Q: What surface of the target does this nanobody cover?

A: It covers a patch of helices, strands and loops on a condensation domain-containing protein from an unclassified Streptomyces. Every structure here, like every gain, loss or neutral effect, is a computational estimate rather than a measurement.

Q: The target sequence is: MTETRAPVFGLVTPEDWYRIPLLPQERREASVAALIKRQFAGVDDQPVLKRKAEEQLLGAAEAGVEQGGVVLYLSFLEAAGIPLSASLLVTRLQRAFDSLDAVVALAGSGEVEPVRLPAAGPAARLRRTERPKQSRKLGTEFDDTIVEYFVPVPDREEVLHLTFSTPLEPIADAMVQLFDAVAGTLRWHQPTEGSAQ

The starting nanobody is: QVQLQESGGGLVQAGDSLRLSCAASGRTFSIYNMGWFRQAPGKEREFVAASGGSARYADSVKGRFTISRNNAKNTVYLQMNSLKPEDTAVYYCVALYREVDVRRGSVELTDYWGQGTQVTVSS

Predicted complex (target, then binder):
């Protein structure tokens, strides 16, 4: 039976990354509201900017839901600003496929690099670039840098999929090193003893 | 569901060219990510090429193989030039279908494989 609770995973992210649980909708909306409240603390005279920022964050979170995500992390270049510096979407891939290699090769755009994460175990990693959607920019066309990890969940027919993205092409190598460090903190917690604290 | 049928394999000499075809039947072809894998005797199955916004290739075939697709004919092709004995393998067409369950926060991935077509490259 597949009744066993899914393993809880943990990640360590930089303190300035915002974590948005994507399900259920009430928790998603509360998380966005709390982040906006913190971001605009002491800034009571800009209600239009605050509302626009909240709408943009909700939109990003809703896009993550449409992709099957369970949690979204966002990082911004400046406090109160909205220029995104990084994102991480975490998705659960359920087993309905005969070959993980085919999934990784066809779902991503790039060569698969086998890696071993220190705590989470064997994984597949890909790095690629993508053009921004639809004529987003013409004058300064920086590509987005994407790093994906496919991490089999121990003793389950599921794969945890991490998708990191940054628009900061001039420092992409540094951002990728950060993404790899965050992925390296991934660990599994066994739910069968939800005991012991 | 989609059914995939490869054709165009055969016995050729080193340096020859060969074009594989993969016909799909069933669902609308354009909703799948398509690619080619191969398996030589006694070896693990390996990625060859994937169709998409930009075509992607294994390093061992870059510059020699070209993937293309014709959505109107529900067909994907693999043009193989400058064949080497190392290219000898069964070649498989693969289609990947992605289904999102927004209520559970999960993605179901399904891969469909053809029966394969043998390519043999003699010295």
């Amino acid at each position: 039976m597949t009744e066993t609770r899914a393993p809880v995973f943990g990640l360590v992210t930089p303190e300035d990354w915002y974590r948005i649980p994507l399900l259920p909708q009430e928790r998603r909306e509360a998380s966005v509201a709390a982040l906006i409240k913190r971001q605009f603390a002491g800034v009571d005279d800009q209600p239009v900017l605050k509302r626009k920022a909240e709408e943009q964050l909700l939109g990003a979170a809703e896009a993550g839901v449409e992709q099957g995500g369970v949690v979204l992390y966002l990082s911004f270049l400046e406090a109160a600003g909205i220029p995104l510096s990084a994102s991480l979407l975490v998705t659960r891939l359920q087993r309905a496929f005969d070959s993980l290699d085919a999934v990784v090769a066809l779902a991503g755009s790039g060569e698969v690099e086998p890696v071993r994460l220190p705590a989470a175990g064997p994984a597949a990693r890909l790095r690629r670039t993508e053009r921004p959607k639809q004529s987003r920019k013409l004058g300064t066309e920086f590509d987005d840098t994407i790093v994906e990890y496919f991490v089999p969940v121990p003793d389950r027919e599921e794969v945890l999929h991490l998708t990191f993205s940054t628009p900061l092409e001039p420092i992409a190598d540094a951002m990728v090193q950060l993404f790899d460090a965050v992925a390296g903190t991934l660990r599994w917690h066994q739910p069968t003893e939800g005991s012991a604290q | 569901q989609v059914q995939l049928q490869e054709s165009g394999g055969g016995l050729v000499q080193a340096g020859d060219s060969l074009r594989l075809s993969c016909a799909a039947s069933g669902r609308t072809f354009s909703i799948y990510n398509m690619g080619w894998f191969r398996q030589a005797p006694g070896k693990e199955r390996e990625f060859v090429a994937a169709s998409g916004g930009s075509a992607r290739y294994a390093d061992s075939v870059k510059g020699r193989f070209t993937i293309s697709r014709n959505n109107a004919k529900n067909t994907v092709y693999l043009q193989m030039n400058s064949l080497k004995p190392e290219d000898t393998a069964v070649y498989y067409c693969v289609a990947l279908y992605r289904e999102v369950d927004v209520r559970r926060g999960s993605v179901e991935l399904t891969d469909y494989w053809g029966q394969g077509t043998q390519v043999t490259v003699s010295s």

With each chain numbered sequentially, not by an antibody scheme, where do they meet?

A: The binder's N33 in CDR1, R56 in CDR2, V94 and L96 in CDR3, and framework F37 and F47 surround the target helix spanning A102 to A107. More of CDR3 reaches the target's V65, Q67, T91 to Q94 strand and F97.

Q: The first step changes the binder by N33I and R56L. What happens?

A: The pair is predicted to destabilize the complex greatly. Originally, N33 hydrogen-bonds to the target backbone at L106, and R56 does so at A105 and G110. Hydrocarbon side chains cannot make those bonds, a possible explanation, but the variant has no reliable pose. The starting design remains the running best.

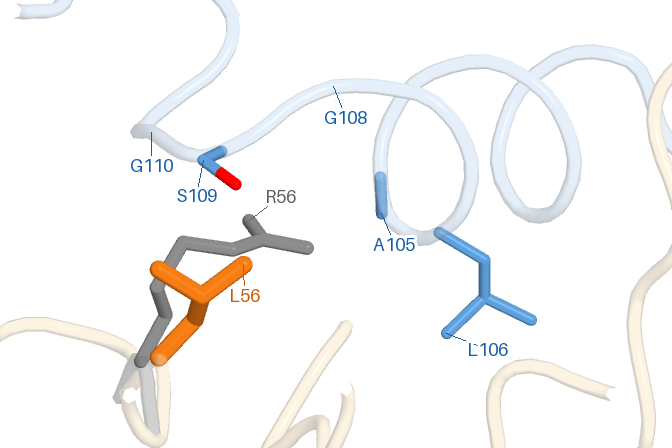
R56L is overlaid on the earlier pose near target A105, S109 and G110, with the old side chain gray, the new one orange and target residues blue. Here and below, any dashes link polar atoms that lie close in one sampled model; the description keeps to bonds found in a majority of the models.

Q: What about N33D with V102R in CDR3?

A: Predicted binding is about the same, so neither is kept. D33 loses the hydrogen bond and only grazes target L106, while R102 rests against target V65 as valine does. New bonds from binder R56 and L109 to the target backbone may compensate.

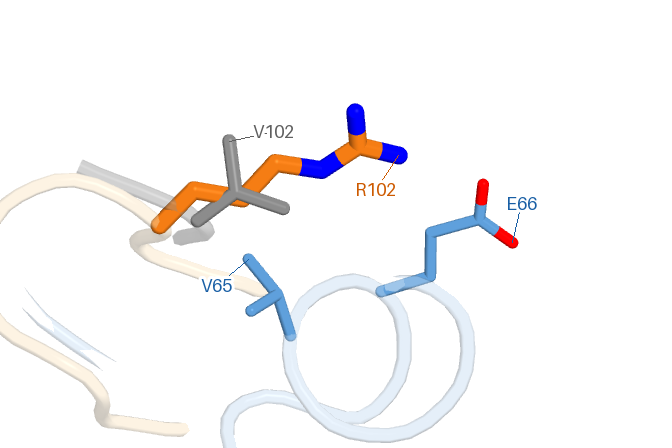
V102R is shown beside target V65 and E66.

Q: And G35K in CDR1 with V102T?

A: This variant is predicted to bind far more weakly, and its placement is uncertain. Binder G35 lies just within reach of target L106, so lysine may not fit. Threonine also adds polarity beside target V65, and the effects cannot be separated.

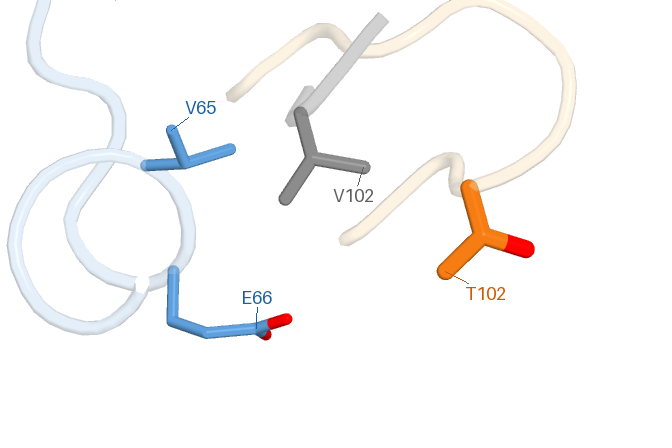
V102T is overlaid on the earlier pose near target V65 and E66.

Q: How do G35N and L96I fare?

A: They are predicted to destabilize the complex severely, leaving no trustworthy pose. Binder L96 normally lies against target L106 and A107. Moving its branch point while enlarging G35 could crowd that helix.

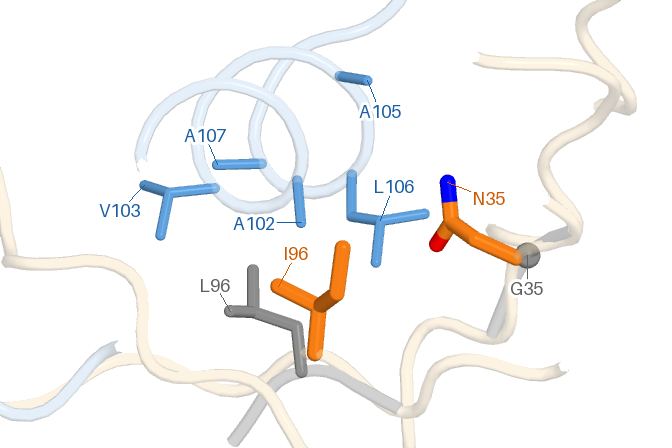
L96I and G35N are overlaid on the earlier pose near target A102, L106 and A107.

Q: What if M34W in CDR1 accompanies R56L?

A: Much weaker binding is predicted, with no dependable structure. Binder M34 only skims target L106, so tryptophan might disturb the nanobody itself. R56's hydrogen bonds are again forfeited, though neither change is isolated.

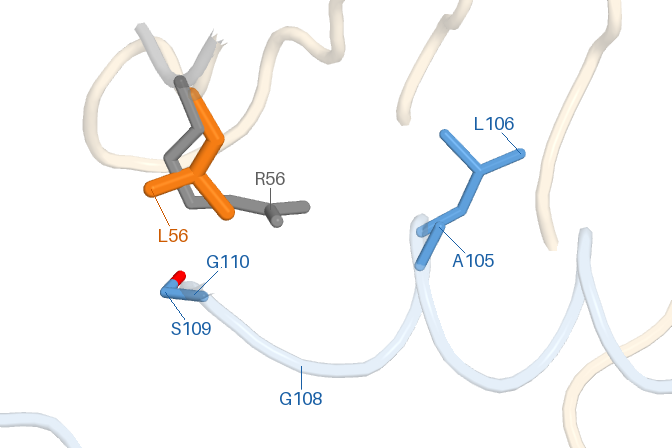
R56L is overlaid on the earlier pose beside target A105 and G110.

Q: What comes of D59G in CDR2 and V100P in CDR3?

A: A large destabilization is predicted, and the binder cannot be placed reliably. D59 has no lasting target contact, whereas V100 leans on target Q67. Glycine loosens a backbone and proline restricts it, so either might distort its loop.

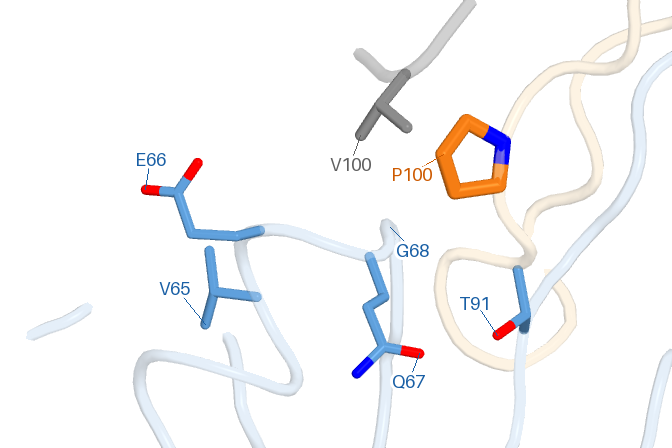
V100P is overlaid on the earlier pose near target Q67 and G68.

Q: And N33Y with L109K in CDR3?

A: The design is predicted to bind far more weakly, without a convincing pose. Binder L109 ordinarily sits against the target's hydrophobic L93 and V103, probably a poor home for a charge. Tyrosine may also be too bulky to replace N33 beside target L106.

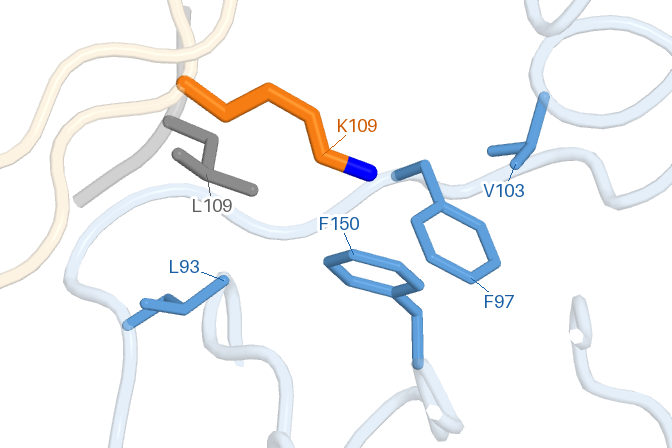
L109K is shown with target L93, F97 and V103.

Q: What does S54Y in CDR2 do alone?

A: It leaves predicted stability essentially unchanged and is not retained. Serine has no persistent target contact, and tyrosine merely brushes target S109 and G110. Binder L109 gains contacts with target A96 and F97, to no evident benefit.

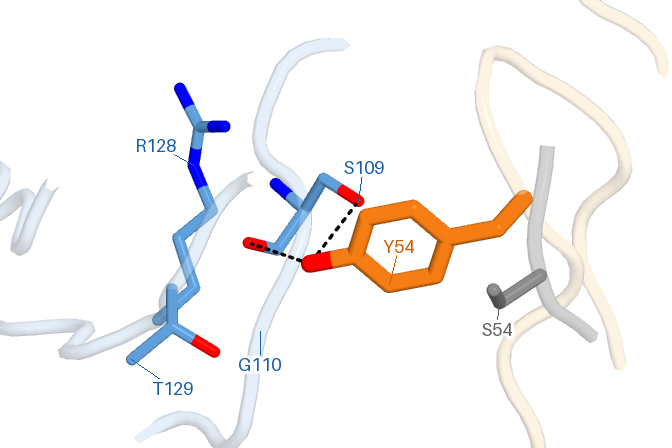
S54Y is shown near target S109 and G110.

Q: How about L96K and G105V, both in CDR3?

A: Together they are predicted to destabilize the complex sharply, and no credible pose emerges. Lysine brings charge where leucine meets target L106 and A107. Binder G105 lightly touches target L23, G68 and V70, where valine may lack room.

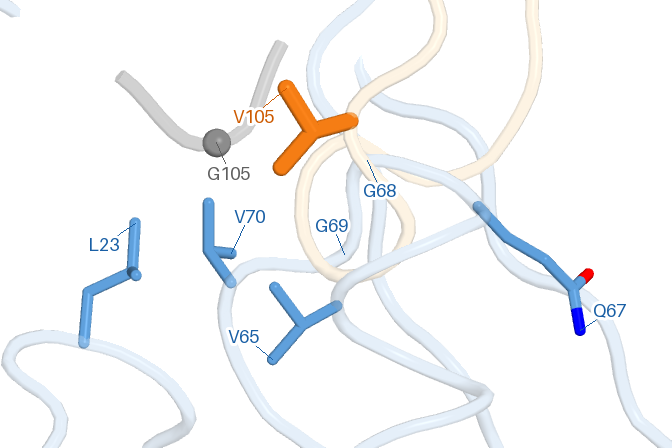
G105V is overlaid on the earlier pose among target L23, G68 and V70.

Q: And A50V by itself, in CDR2?

A: It is predicted to bind much more weakly. Binder A50 makes only glancing contact with target A105 and L106. The variant's pose is unresolved, but this lone change suggests there is little spare space against the helix.

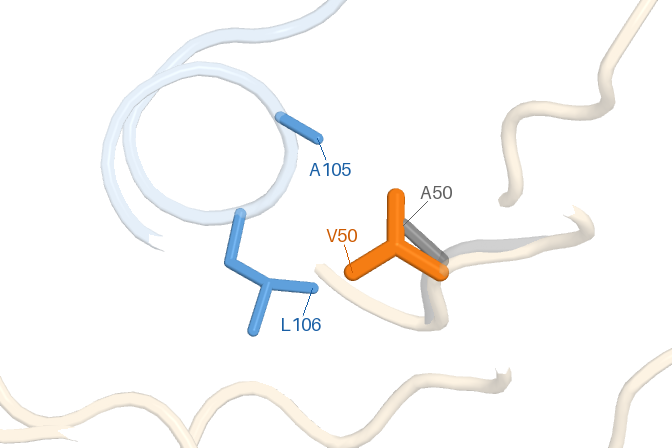
A50V is overlaid on the earlier pose beside target A105 and L106.

Q: What happens with G35K and V100T?

A: The prediction is a greatly destabilized complex with no settled arrangement. Threonine alters the residue touching target Q67, while lysine again may crowd target L106. Every replacement of binder G35 so far fares badly, though always alongside another change.

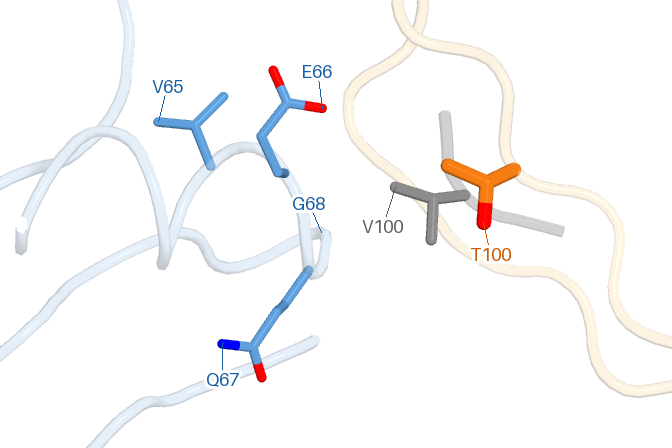
V100T is overlaid on the earlier pose near target E66 and Q67.

Q: What about V102R with S106Y in CDR3?

A: This pair is predicted to stabilize the complex and becomes the running best. Binder position 102 trades contact with target V65 for a salt bridge to E66. Y106 lies against target R92 and Q94, which serine hardly reaches. Both could help, and neither is tested alone.

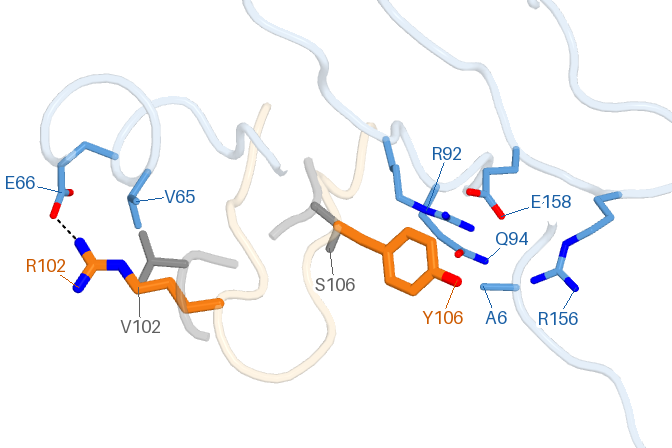
S106Y and V102R are shown with target V65, E66, R92 and Q94.

Q: On that background, what does E108K in CDR3 do?

A: The design is predicted to bind more tightly, so the change is carried forward. Glutamate contacts target Q94, whereas lysine contacts A96, and binder L109 gains a backbone hydrogen bond with target F97. No salt bridge appears, so the benefit may come from how the loop settles.

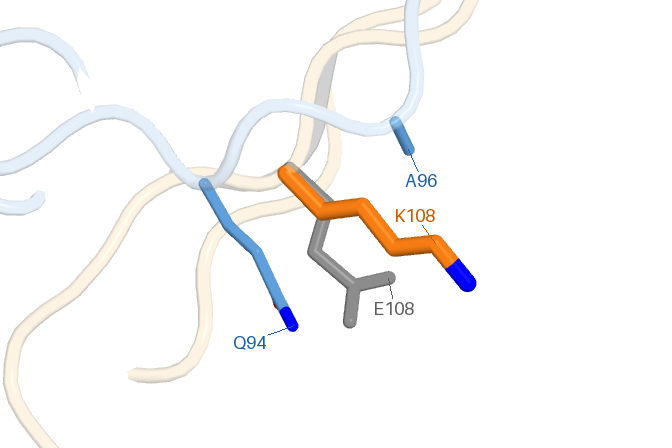
E108K is shown beside target Q94 and A96.

Q: And adding S30N in CDR1 with D111L in CDR3?

A: Tighter binding is predicted again, making this the running best. Binder D111 hydrogen-bonds to the target backbone but sits near the like-charged target D98. Leucine removes that charge and nestles against target F97, S99, A102 and V103. Binder W113 gains a hydrogen bond to target D98, although L109 loses backbone bonds to target A96 and F97. Binder position 30 makes no steady contact either way, but this step does not separate the changes.

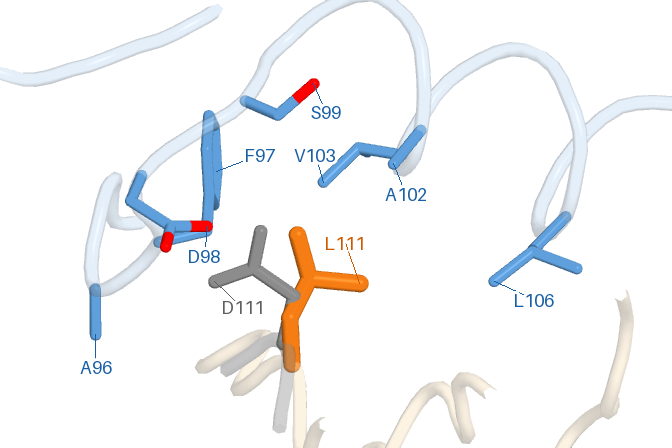
D111L is shown among target F97, D98, S99, A102 and V103.

Q: What does N33M do from there?

A: It is predicted to destabilize the complex greatly and is dropped. Methionine still touches target L106 but loses the bond to its backbone, while binder L96 and L111 shed some contacts and others form. Since the N33D variant loses that bond without an overall penalty, methionine's length may matter too.

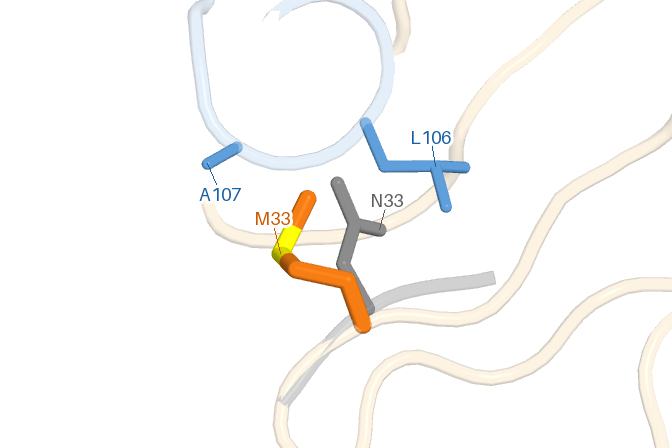
N33M is shown beside target L106 and A107.

Q: And L109I with L111E?

A: That variant is predicted to bind far more weakly, so the running best stands. I109 gains backbone bonds to target Q94 and A96 but leaves L93. E111 loses contact with target A102 and V103 and returns negative charge near D98, whose bond to binder W113 disappears. Repulsion and poorer hydrophobic contact are both plausible causes.

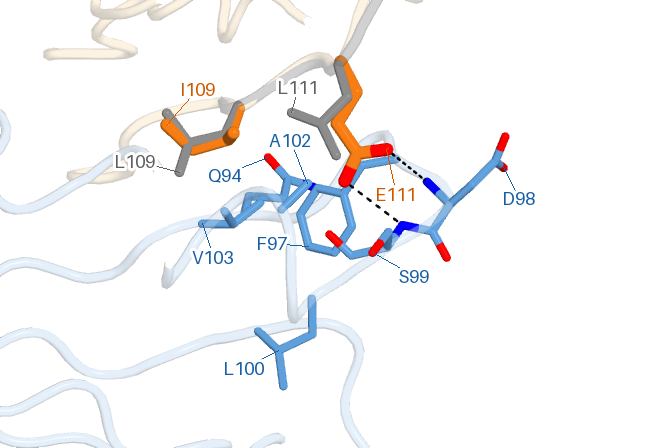
L111E and L109I are shown with target Q94, F97, D98 and V103.

Q: Which design is best overall?

A: The one carrying S30N, V102R, S106Y, E108K and D111L, which is predicted to bind far more tightly than the start and has a confidently modelled interface.

Its sequence is: QVQLQESGGGLVQAGDSLRLSCAASGRTFNIYNMGWFRQAPGKEREFVAASGGSARYADSVKGRFTISRNNAKNTVYLQMNSLKPEDTAVYYCVALYREVDRRRGYVKLTLYWGQGTQVTVSS

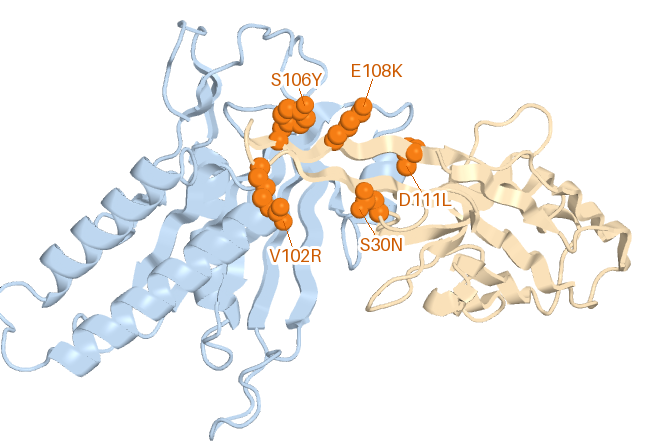
The whole final complex shows the target in pale blue and the binder in pale orange, with side chains that differ from the start as orange spheres.

Q: What does this target want from a binder?

A: The predictions favor hydrophobic cover for the target's A102 to A107 helix, supplied by binder F37, F47, V94, L96 and L111, with N33 and R56 hydrogen-bonding to the target backbone. Along the target strand, they favor backbone pairing by binder V107 and a leucine at 109 against target L93 and F97.

The favored design also has an aromatic Y106 against target R92 and Q94, K108 beside target A96, and W113 bonded to target D98. Its R102 rests on target V65, and the salt bridge to E66 is absent from the final model.

The predictions argue against enlarging binder A50 or placing a long side chain at 33. More tentatively, because the evidence comes from paired changes, they favor keeping binder G35, R56 and G105, leaving 96 and 109 uncharged, and avoiding an acidic residue at 111.